Student: A phenylalanine at the very end of the target's chain borders the site for this nanobody. The target is an HD domain-containing protein from Vibrio: MAIYSIASACHRNQKFEDERYINHLSRVSKKVAAVFRTDDKDANYLLHDIAWLKDVFVMTGCSIETINSRLSRYHLYDRMMEALEAISQKQGEQDSDYFERCSRNPIALKVKIAETMVKVEERIMYQDIGMAKFYTDRLNLLLSIYEEKQF

The starting binder is: QVQLVESGGGSVQAGGSLRLSCAASGSTLNILVYGWFRQAPGKEREGVAALLTLNGRTYYADSVKGRFTVSLDNAKNTVYLQMNSLKPEDTALYYCAASLRLPQRRSDPSEYDYWGQGTQVTVSA

Structure prediction before any mutation:
Amino acid sequence: MAIYSIASACHRNQKFEDERYINHLSRVSKKVAAVFRTDDKDANYLLHDIAWLKDVFVMTGCSIETINSRLSRYHLYDRMMEALEAISQKQGEQDSDYFERCSRNPIALKVKIAETMVKVEERIMYQDIGMAKFYTDRLNLLLSIYEEKQF
Amino acid sequence: QVQLVESGGGSVQAGGSLRLSCAASGSTLNILVYGWFRQAPGKEREGVAALLTLNGRTYYADSVKGRFTVSLDNAKNTVYLQMNSLKPEDTALYYCAASLRLPQRRSDPSEYDYWGQGTQVTVSA
Repeated sequence: MAIYSIASACHRNQKFEDERYINHLSRVSKKVAAVFRTDDKDANYLLHDIAWLKDVFVMTGCSIETINSRLSRYHLYDRMMEALEAISQKQGEQDSDYFERCSRNPIALKVKIAETMVKVEERIMYQDIGMAKFYTDRLNLLLSIYEEKQF
Repeated sequence: QVQLVESGGGSVQAGGSLRLSCAASGSTLNILVYGWFRQAPGKEREGVAALLTLNGRTYYADSVKGRFTVSLDNAKNTVYLQMNSLKPEDTALYYCAASLRLPQRRSDPSEYDYWGQGTQVTVSA
């Protein structure tokens, strides 16, 4: 699928511990599908796509023009780009400001929650208890924001 | 798969207390929320209380707030509903529910994947 090919190409030189970075993205995609499954098929597509693309603007040199040229006719394109912008932390943006901004987009917030759940699991798997606690605290904050939203 | 078994129902006079228990078994590590629901004859099933396992946050219906308390014993995989100051209006079949998904509305029964058989609570005037 075009989304996976974009993510794979953009992240080809990046690692997550001993493995390719796209393995982390795969775990996030599976988590978001399990935790936030819905009858709204468009929302499910967006959750899947954002899980794969969430880090392309922050961690890679891939451009918005690359996304545009491959997906400009996709009927969810505008919603996808809004969610991508929301989930991409800006240079110099403090975490609290980022979480507030991210939380305004329901797709971005859900993917961020799923990502944070995966990061807790990964840190436990690698026996990094300090970072597991760090991501657990972030998860609890994100869950509190989610419970208060009116989506 | 998750199985839920409620216990602790019974008859009590108004002003009394009961504690309901819900023992969860099976694949319980992935449960994100436990809920308590009730259904009186001729009425729709309504959410009473809920607990999110990851952060311990609770929800209570307005009609029970201040009187009911939900809690979880992780070691026993058992969720409790402490019901104090019971009223005849609390008479209903009480259900334990669990979800592997993260509900947007914790009082919505359609967001819960697993259900117990129910335990009857009867409050006499």

How should I read the results?

Tutor: Every structure, and every gain, loss or lack of effect, is computed rather than measured. Numbering runs sequentially along each chain. Each round changes the parent, the best design so far.

Student: The binder's L32, in CDR1, rests against the target's V35. Is L32→A predicted to enhance affinity, reduce it or be neutral?

Tutor: To reduce it greatly. No reliable pose emerges, perhaps because alanine is too short to cover V35.

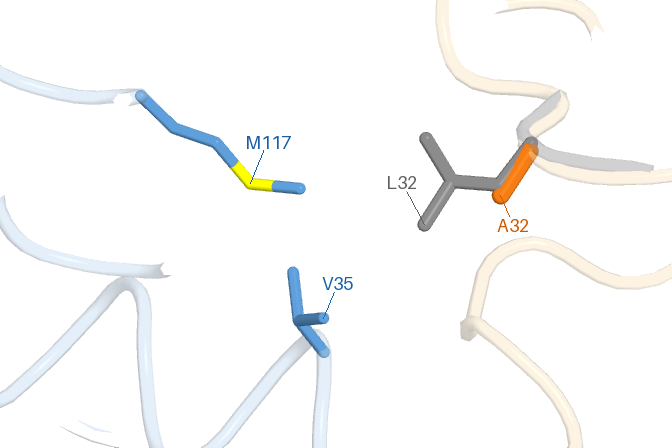
L32→A overlaid on the parent's pose, with the old side chain gray, the new one orange, and target residues V35 and M117 blue. Only one of the repeated predictions is pictured each time, with dashes for its possible hydrogen bonds; the description keeps to bonds found in a majority of the models.

Student: In CDR3, L102 packs against the target's F36, L143 and Y146, and its backbone hydrogen-bonds to V35 and Y146. Does L102→D hurt or help?

Tutor: It badly hurts predicted binding. The binder's placement becomes uncertain; burying a charge among hydrophobic residues is probably costly.

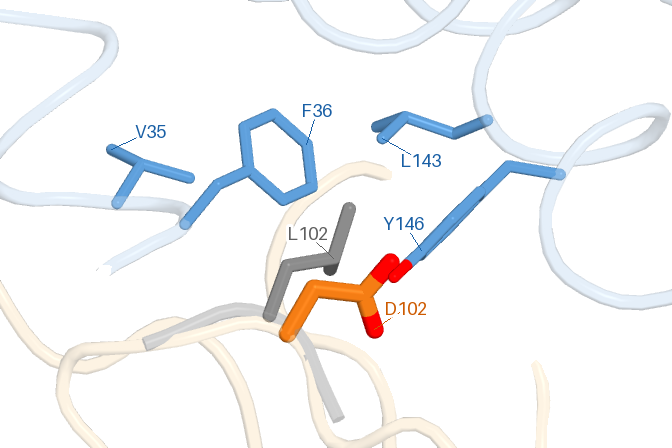
L102→D overlaid on the parent's pose, with target residues V35, F36, L143 and Y146.

Student: Is L102→W, in that same pocket, a neutral change?

Tutor: No, it is predicted to be very detrimental, with no convincing pose. Tryptophan may be too bulky.

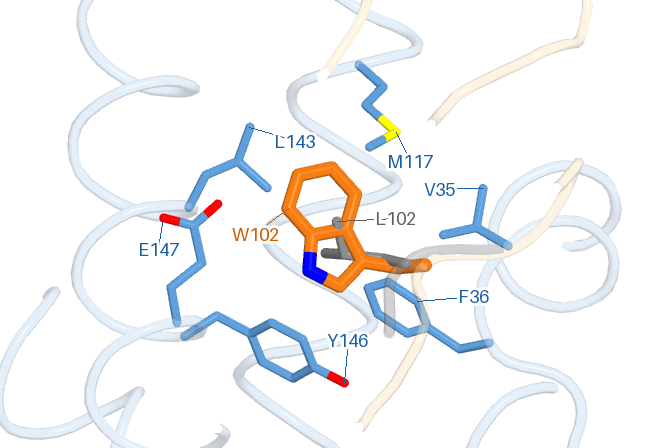
L102→W with target residues including F36, M117, L143 and Y146.

Student: How would L102→F change the interaction there?

Tutor: Predicted binding stays about the same, so leucine remains. Phenylalanine keeps the V35 backbone bond and touches the target's V35, F36, M117 and L143, but loses Y146. The binder's Y59 gains a hydrogen bond while its R57 and Q104 lose contacts, so the trades may cancel.

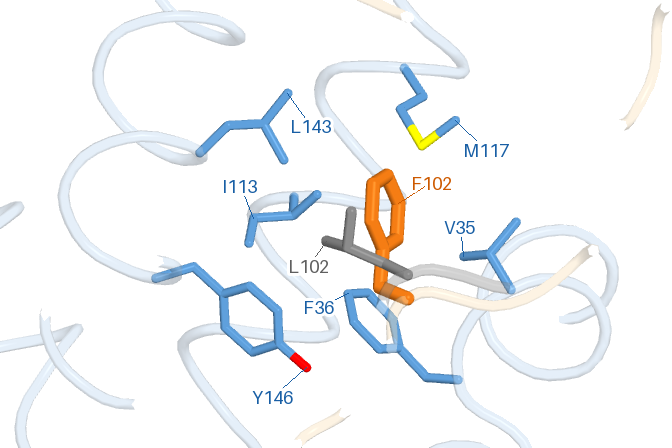
L102→F with target residues including V35, F36, M117 and L143.

Student: CDR3's P103 only grazes the target's Y146. Suppose P103→L were present. Would the binder be poorer?

Tutor: No, it is predicted to be better, and becomes the parent. L103 makes no lasting target contact, but the binder's A50 and Y59 now meet the target's F151, and Y59 hydrogen-bonds to E147, although the binder's Q104 loses some hydrogen bonds. Removing proline may let the loop settle differently.

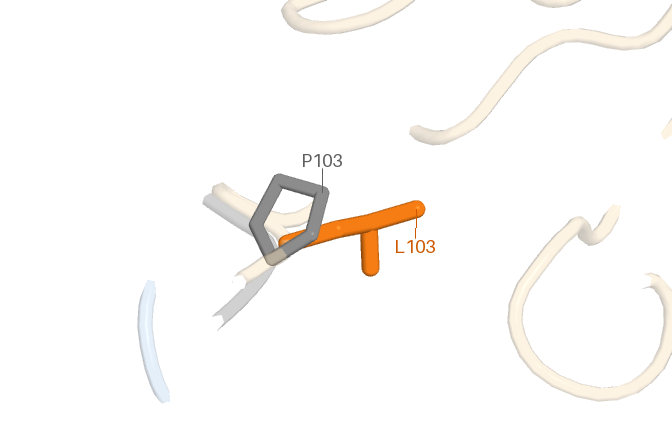
P103→L, with no target residue near enough to draw.

Student: CDR3's Q104 lies against the target's Y146 and hydrogen-bonds to its backbone. How would you classify Q104→G?

Tutor: As affinity-reducing, in the prediction. Glycine only skims the target's Y146 and Q150, and the binder's A50 and A61 lose F151. A missing side chain and a floppier loop could both contribute.

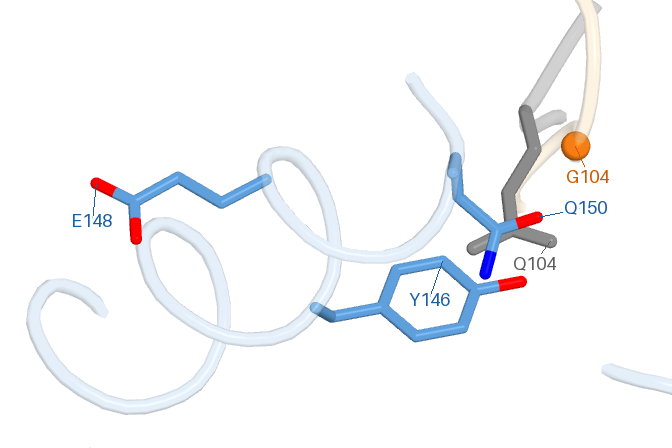
Q104→G with target residues Y146, E148 and Q150.

Student: Back at the CDR1 leucine touching the target's V35, does L32→N hurt or help?

Tutor: It sharply hurts predicted binding, leaving no dependable pose. Together with alanine, this suggests the position needs both reach and hydrophobicity.

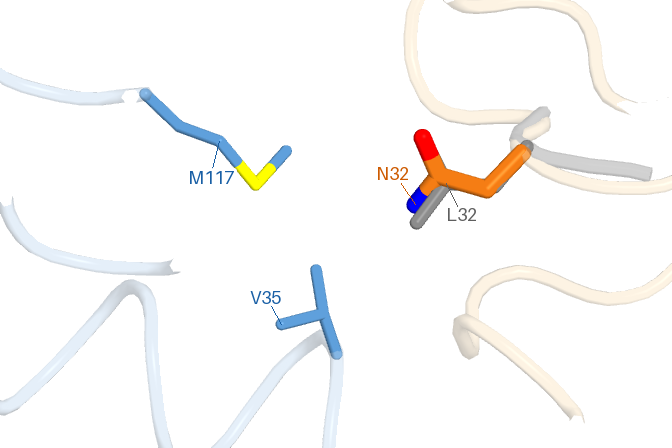
L32→N with target residues V35 and M117.

Student: In this parent, L102 still bonds to the target's V35 backbone and touches F36, L143 and Y146. Is L102→D neutral here?

Tutor: No, it is again predicted to be highly detrimental. No clear pose forms, and the pocket seems just as hostile to charge.

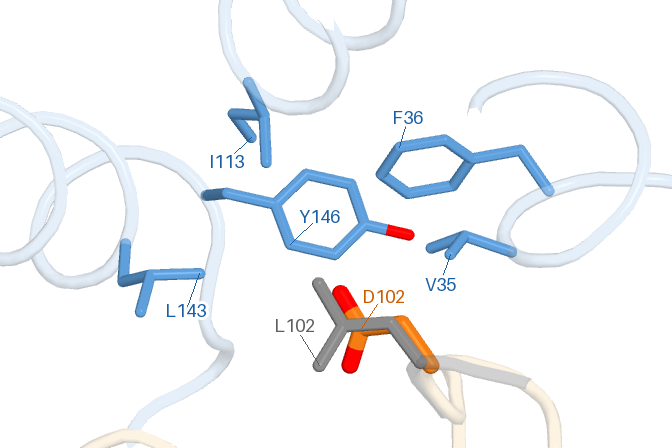
L102→D overlaid on the parent's pose, with target residues including F36, I113 and L143.

Student: CDR3's S107 touches the target's F151 and hydrogen-bonds to its backbone. How would S107→T change the interaction?

Tutor: It would be expected to weaken it. Threonine holds neither contact, and the binder's A50 and A61 also lose F151. The extra methyl group may crowd this corner.

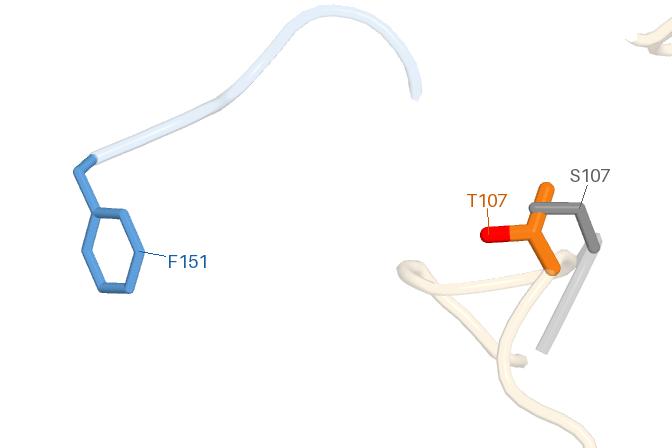
S107→T with target residue F151.

Student: Suppose L102→P replaced the pocket leucine, with its backbone bond to the target's V35. Would the binder be poorer?

Tutor: Yes, far poorer by prediction, with no trustworthy pose. Proline lacks a backbone NH and restricts the chain, which probably disrupts both that pairing and the packing.

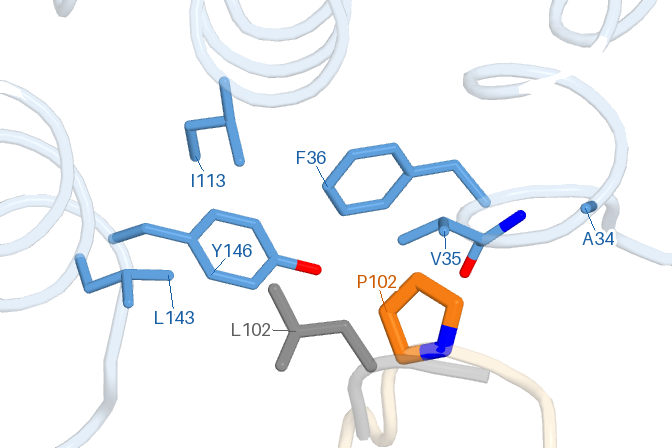
L102→P overlaid on the parent's pose, with target residues including V35, F36 and L143.

Student: CDR1's V33 has no stable contact with the target. Is V33→I affinity-enhancing, affinity-reducing or neutral?

Tutor: Strongly enhancing, by prediction, and it joins L103 in the parent. I33 has no stable contact either, but the binder's Y59 and Q104 gain packing against the target's E147, and its R101 against R37. The larger side chain may brace the loops, though the contacts don't explain so large a gain.

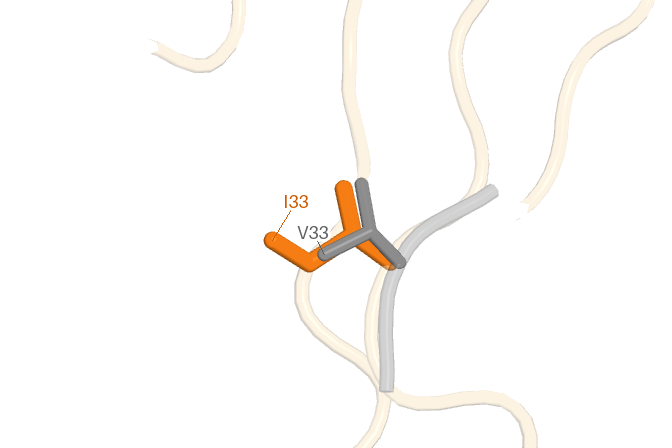
V33→I, with no target residue near enough to draw.

Student: The binder's L103 now just brushes the target's Y146. Does L103→V hurt or help?

Tutor: It hurts predicted binding. Valine makes no persistent contact, and the binder's R105 loses the target's E148. Leucine may support the loop's shape better than either proline or the shorter, beta-branched valine.

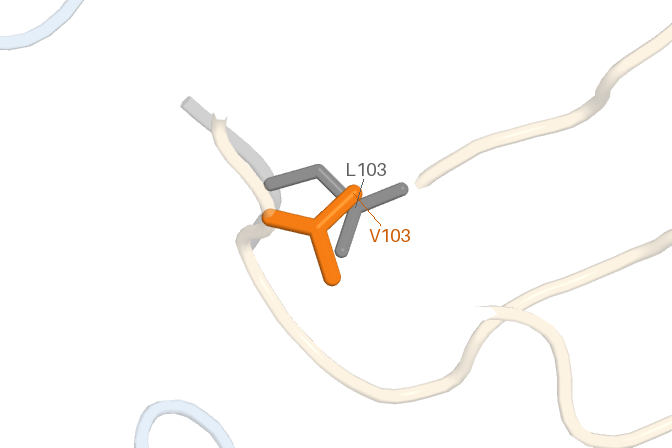
L103→V, with no target residue in drawing range.

Student: CDR2's R57 forms a salt bridge with the target's E147. Is R57→P neutral?

Tutor: No, it is predicted to be severely detrimental, and the pose becomes uncertain. Proline removes the charge and may distort the backbone; this round cannot separate those effects.

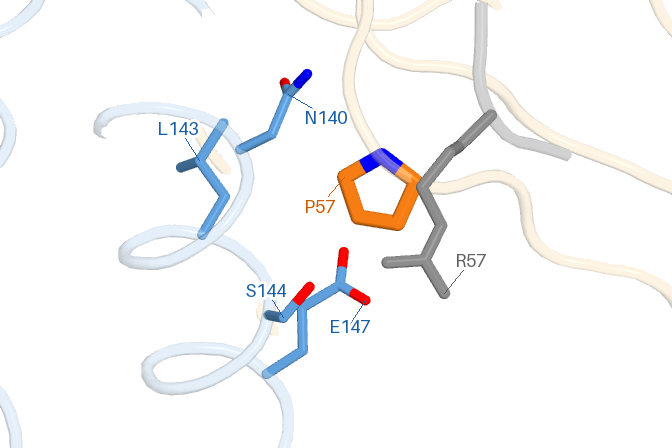
R57→P with target residues N140, L143, S144 and E147.

Student: CDR3's R105 leans on the target's E148. How would R105→T change the interaction?

Tutor: It is predicted to weaken it. Threonine keeps no regular contact, the binder's Q104 loses its hold on the target's E147 and E148, and the binder's N55 loses a hydrogen bond to N140. Arginine's length and charge probably suit this acidic stretch.

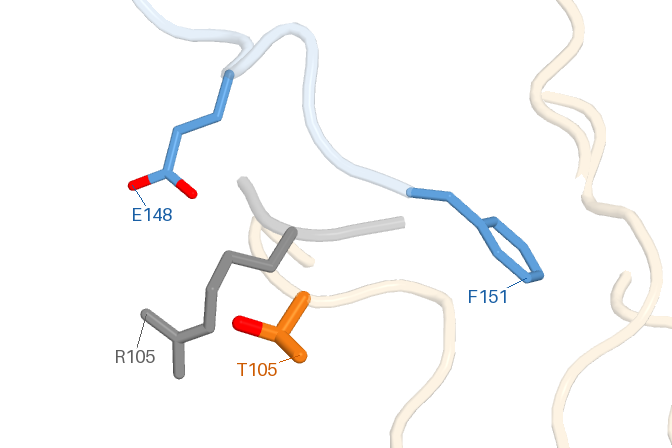
R105→T with target residues E148 and F151.

Student: Its neighbor R106 packs against the target's E147 and forms a salt bridge with it. With R106→K, would the binder be poorer?

Tutor: No, it is predicted to be better, and the change is kept. Lysine retains the salt bridge and packs against the target's F151 instead of E147. Its smaller tip may fit more easily here.

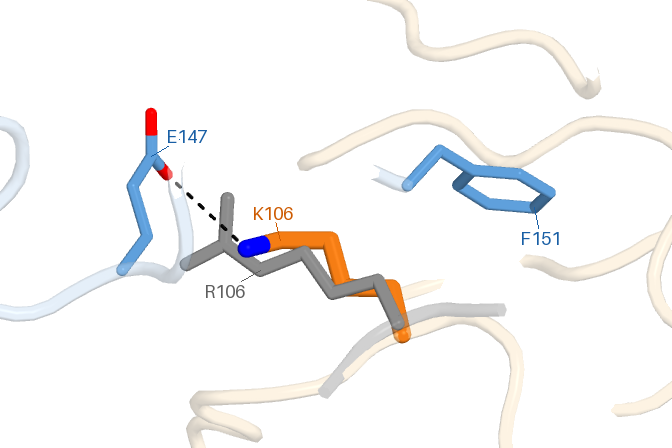
R106→K with target residues E147 and F151.

Student: CDR3's L100 makes only glancing contact with the target's A34, V35 and R37. How would you classify L100→S?

Tutor: As reducing predicted affinity. Serine still grazes A34 and V35. The binder's L102 gains packing against Y146, but its Q104 and R105 lose packing against the target's E147 and E148, so leucine may help position the loop.

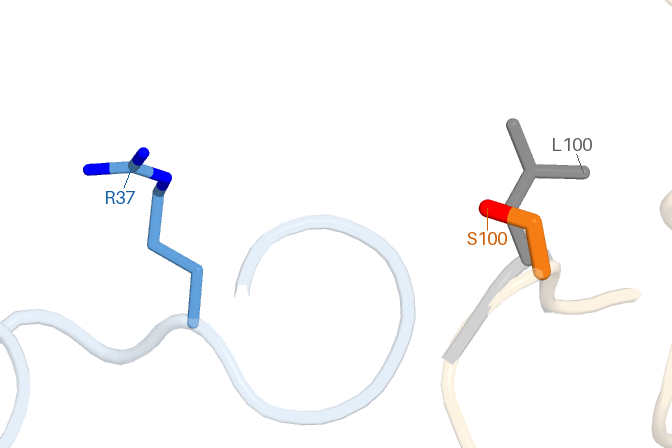
L100→S with target residue R37.

Student: Which design comes out best overall?

Tutor: The one carrying V33→I, P103→L and R106→K, which has a confidently modelled interface and is predicted to bind far better than the start: QVQLVESGGGSVQAGGSLRLSCAASGSTLNILIYGWFRQAPGKEREGVAALLTLNGRTYYADSVKGRFTVSLDNAKNTVYLQMNSLKPEDTALYYCAASLRLLQRKSDPSEYDYWGQGTQVTVSA

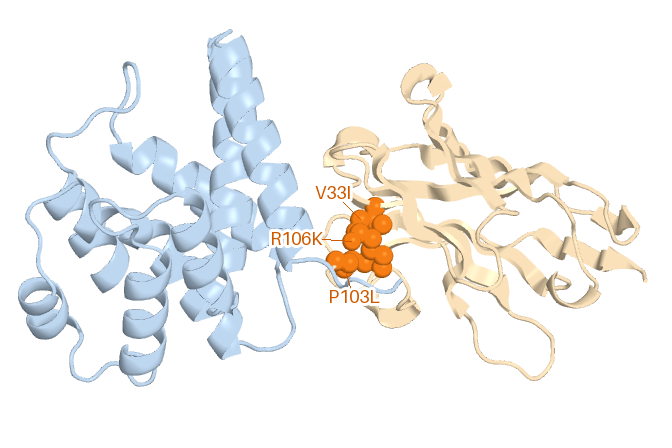
The final complex, with the target pale blue, the binder pale orange and the changed side chains as orange spheres.

Student: What does this target want from a binder?

Tutor: The predictions favor hydrophobic side chains at binder positions 32 and 102. Leucine at 32 covers the target's V35. Leucine or phenylalanine at 102 fits against F36 and L143 while pairing with V35's backbone.

Along the target's tail, they favor positive charges: the binder's R57 and K106 at E147, and its R105 beside E148. The binder's Q104 hydrogen-bonds to the tail's backbone, while its small S107 joins A50, Y59, A61 and K106 around the target's F151. Isoleucine at binder position 33 and leucine at 103 appear to help indirectly.

They disfavor small or polar replacements for the binder's L32 and L100; aspartate, tryptophan or proline at 102; proline at 57; valine at 103; glycine at 104; and threonine at 105 or 107.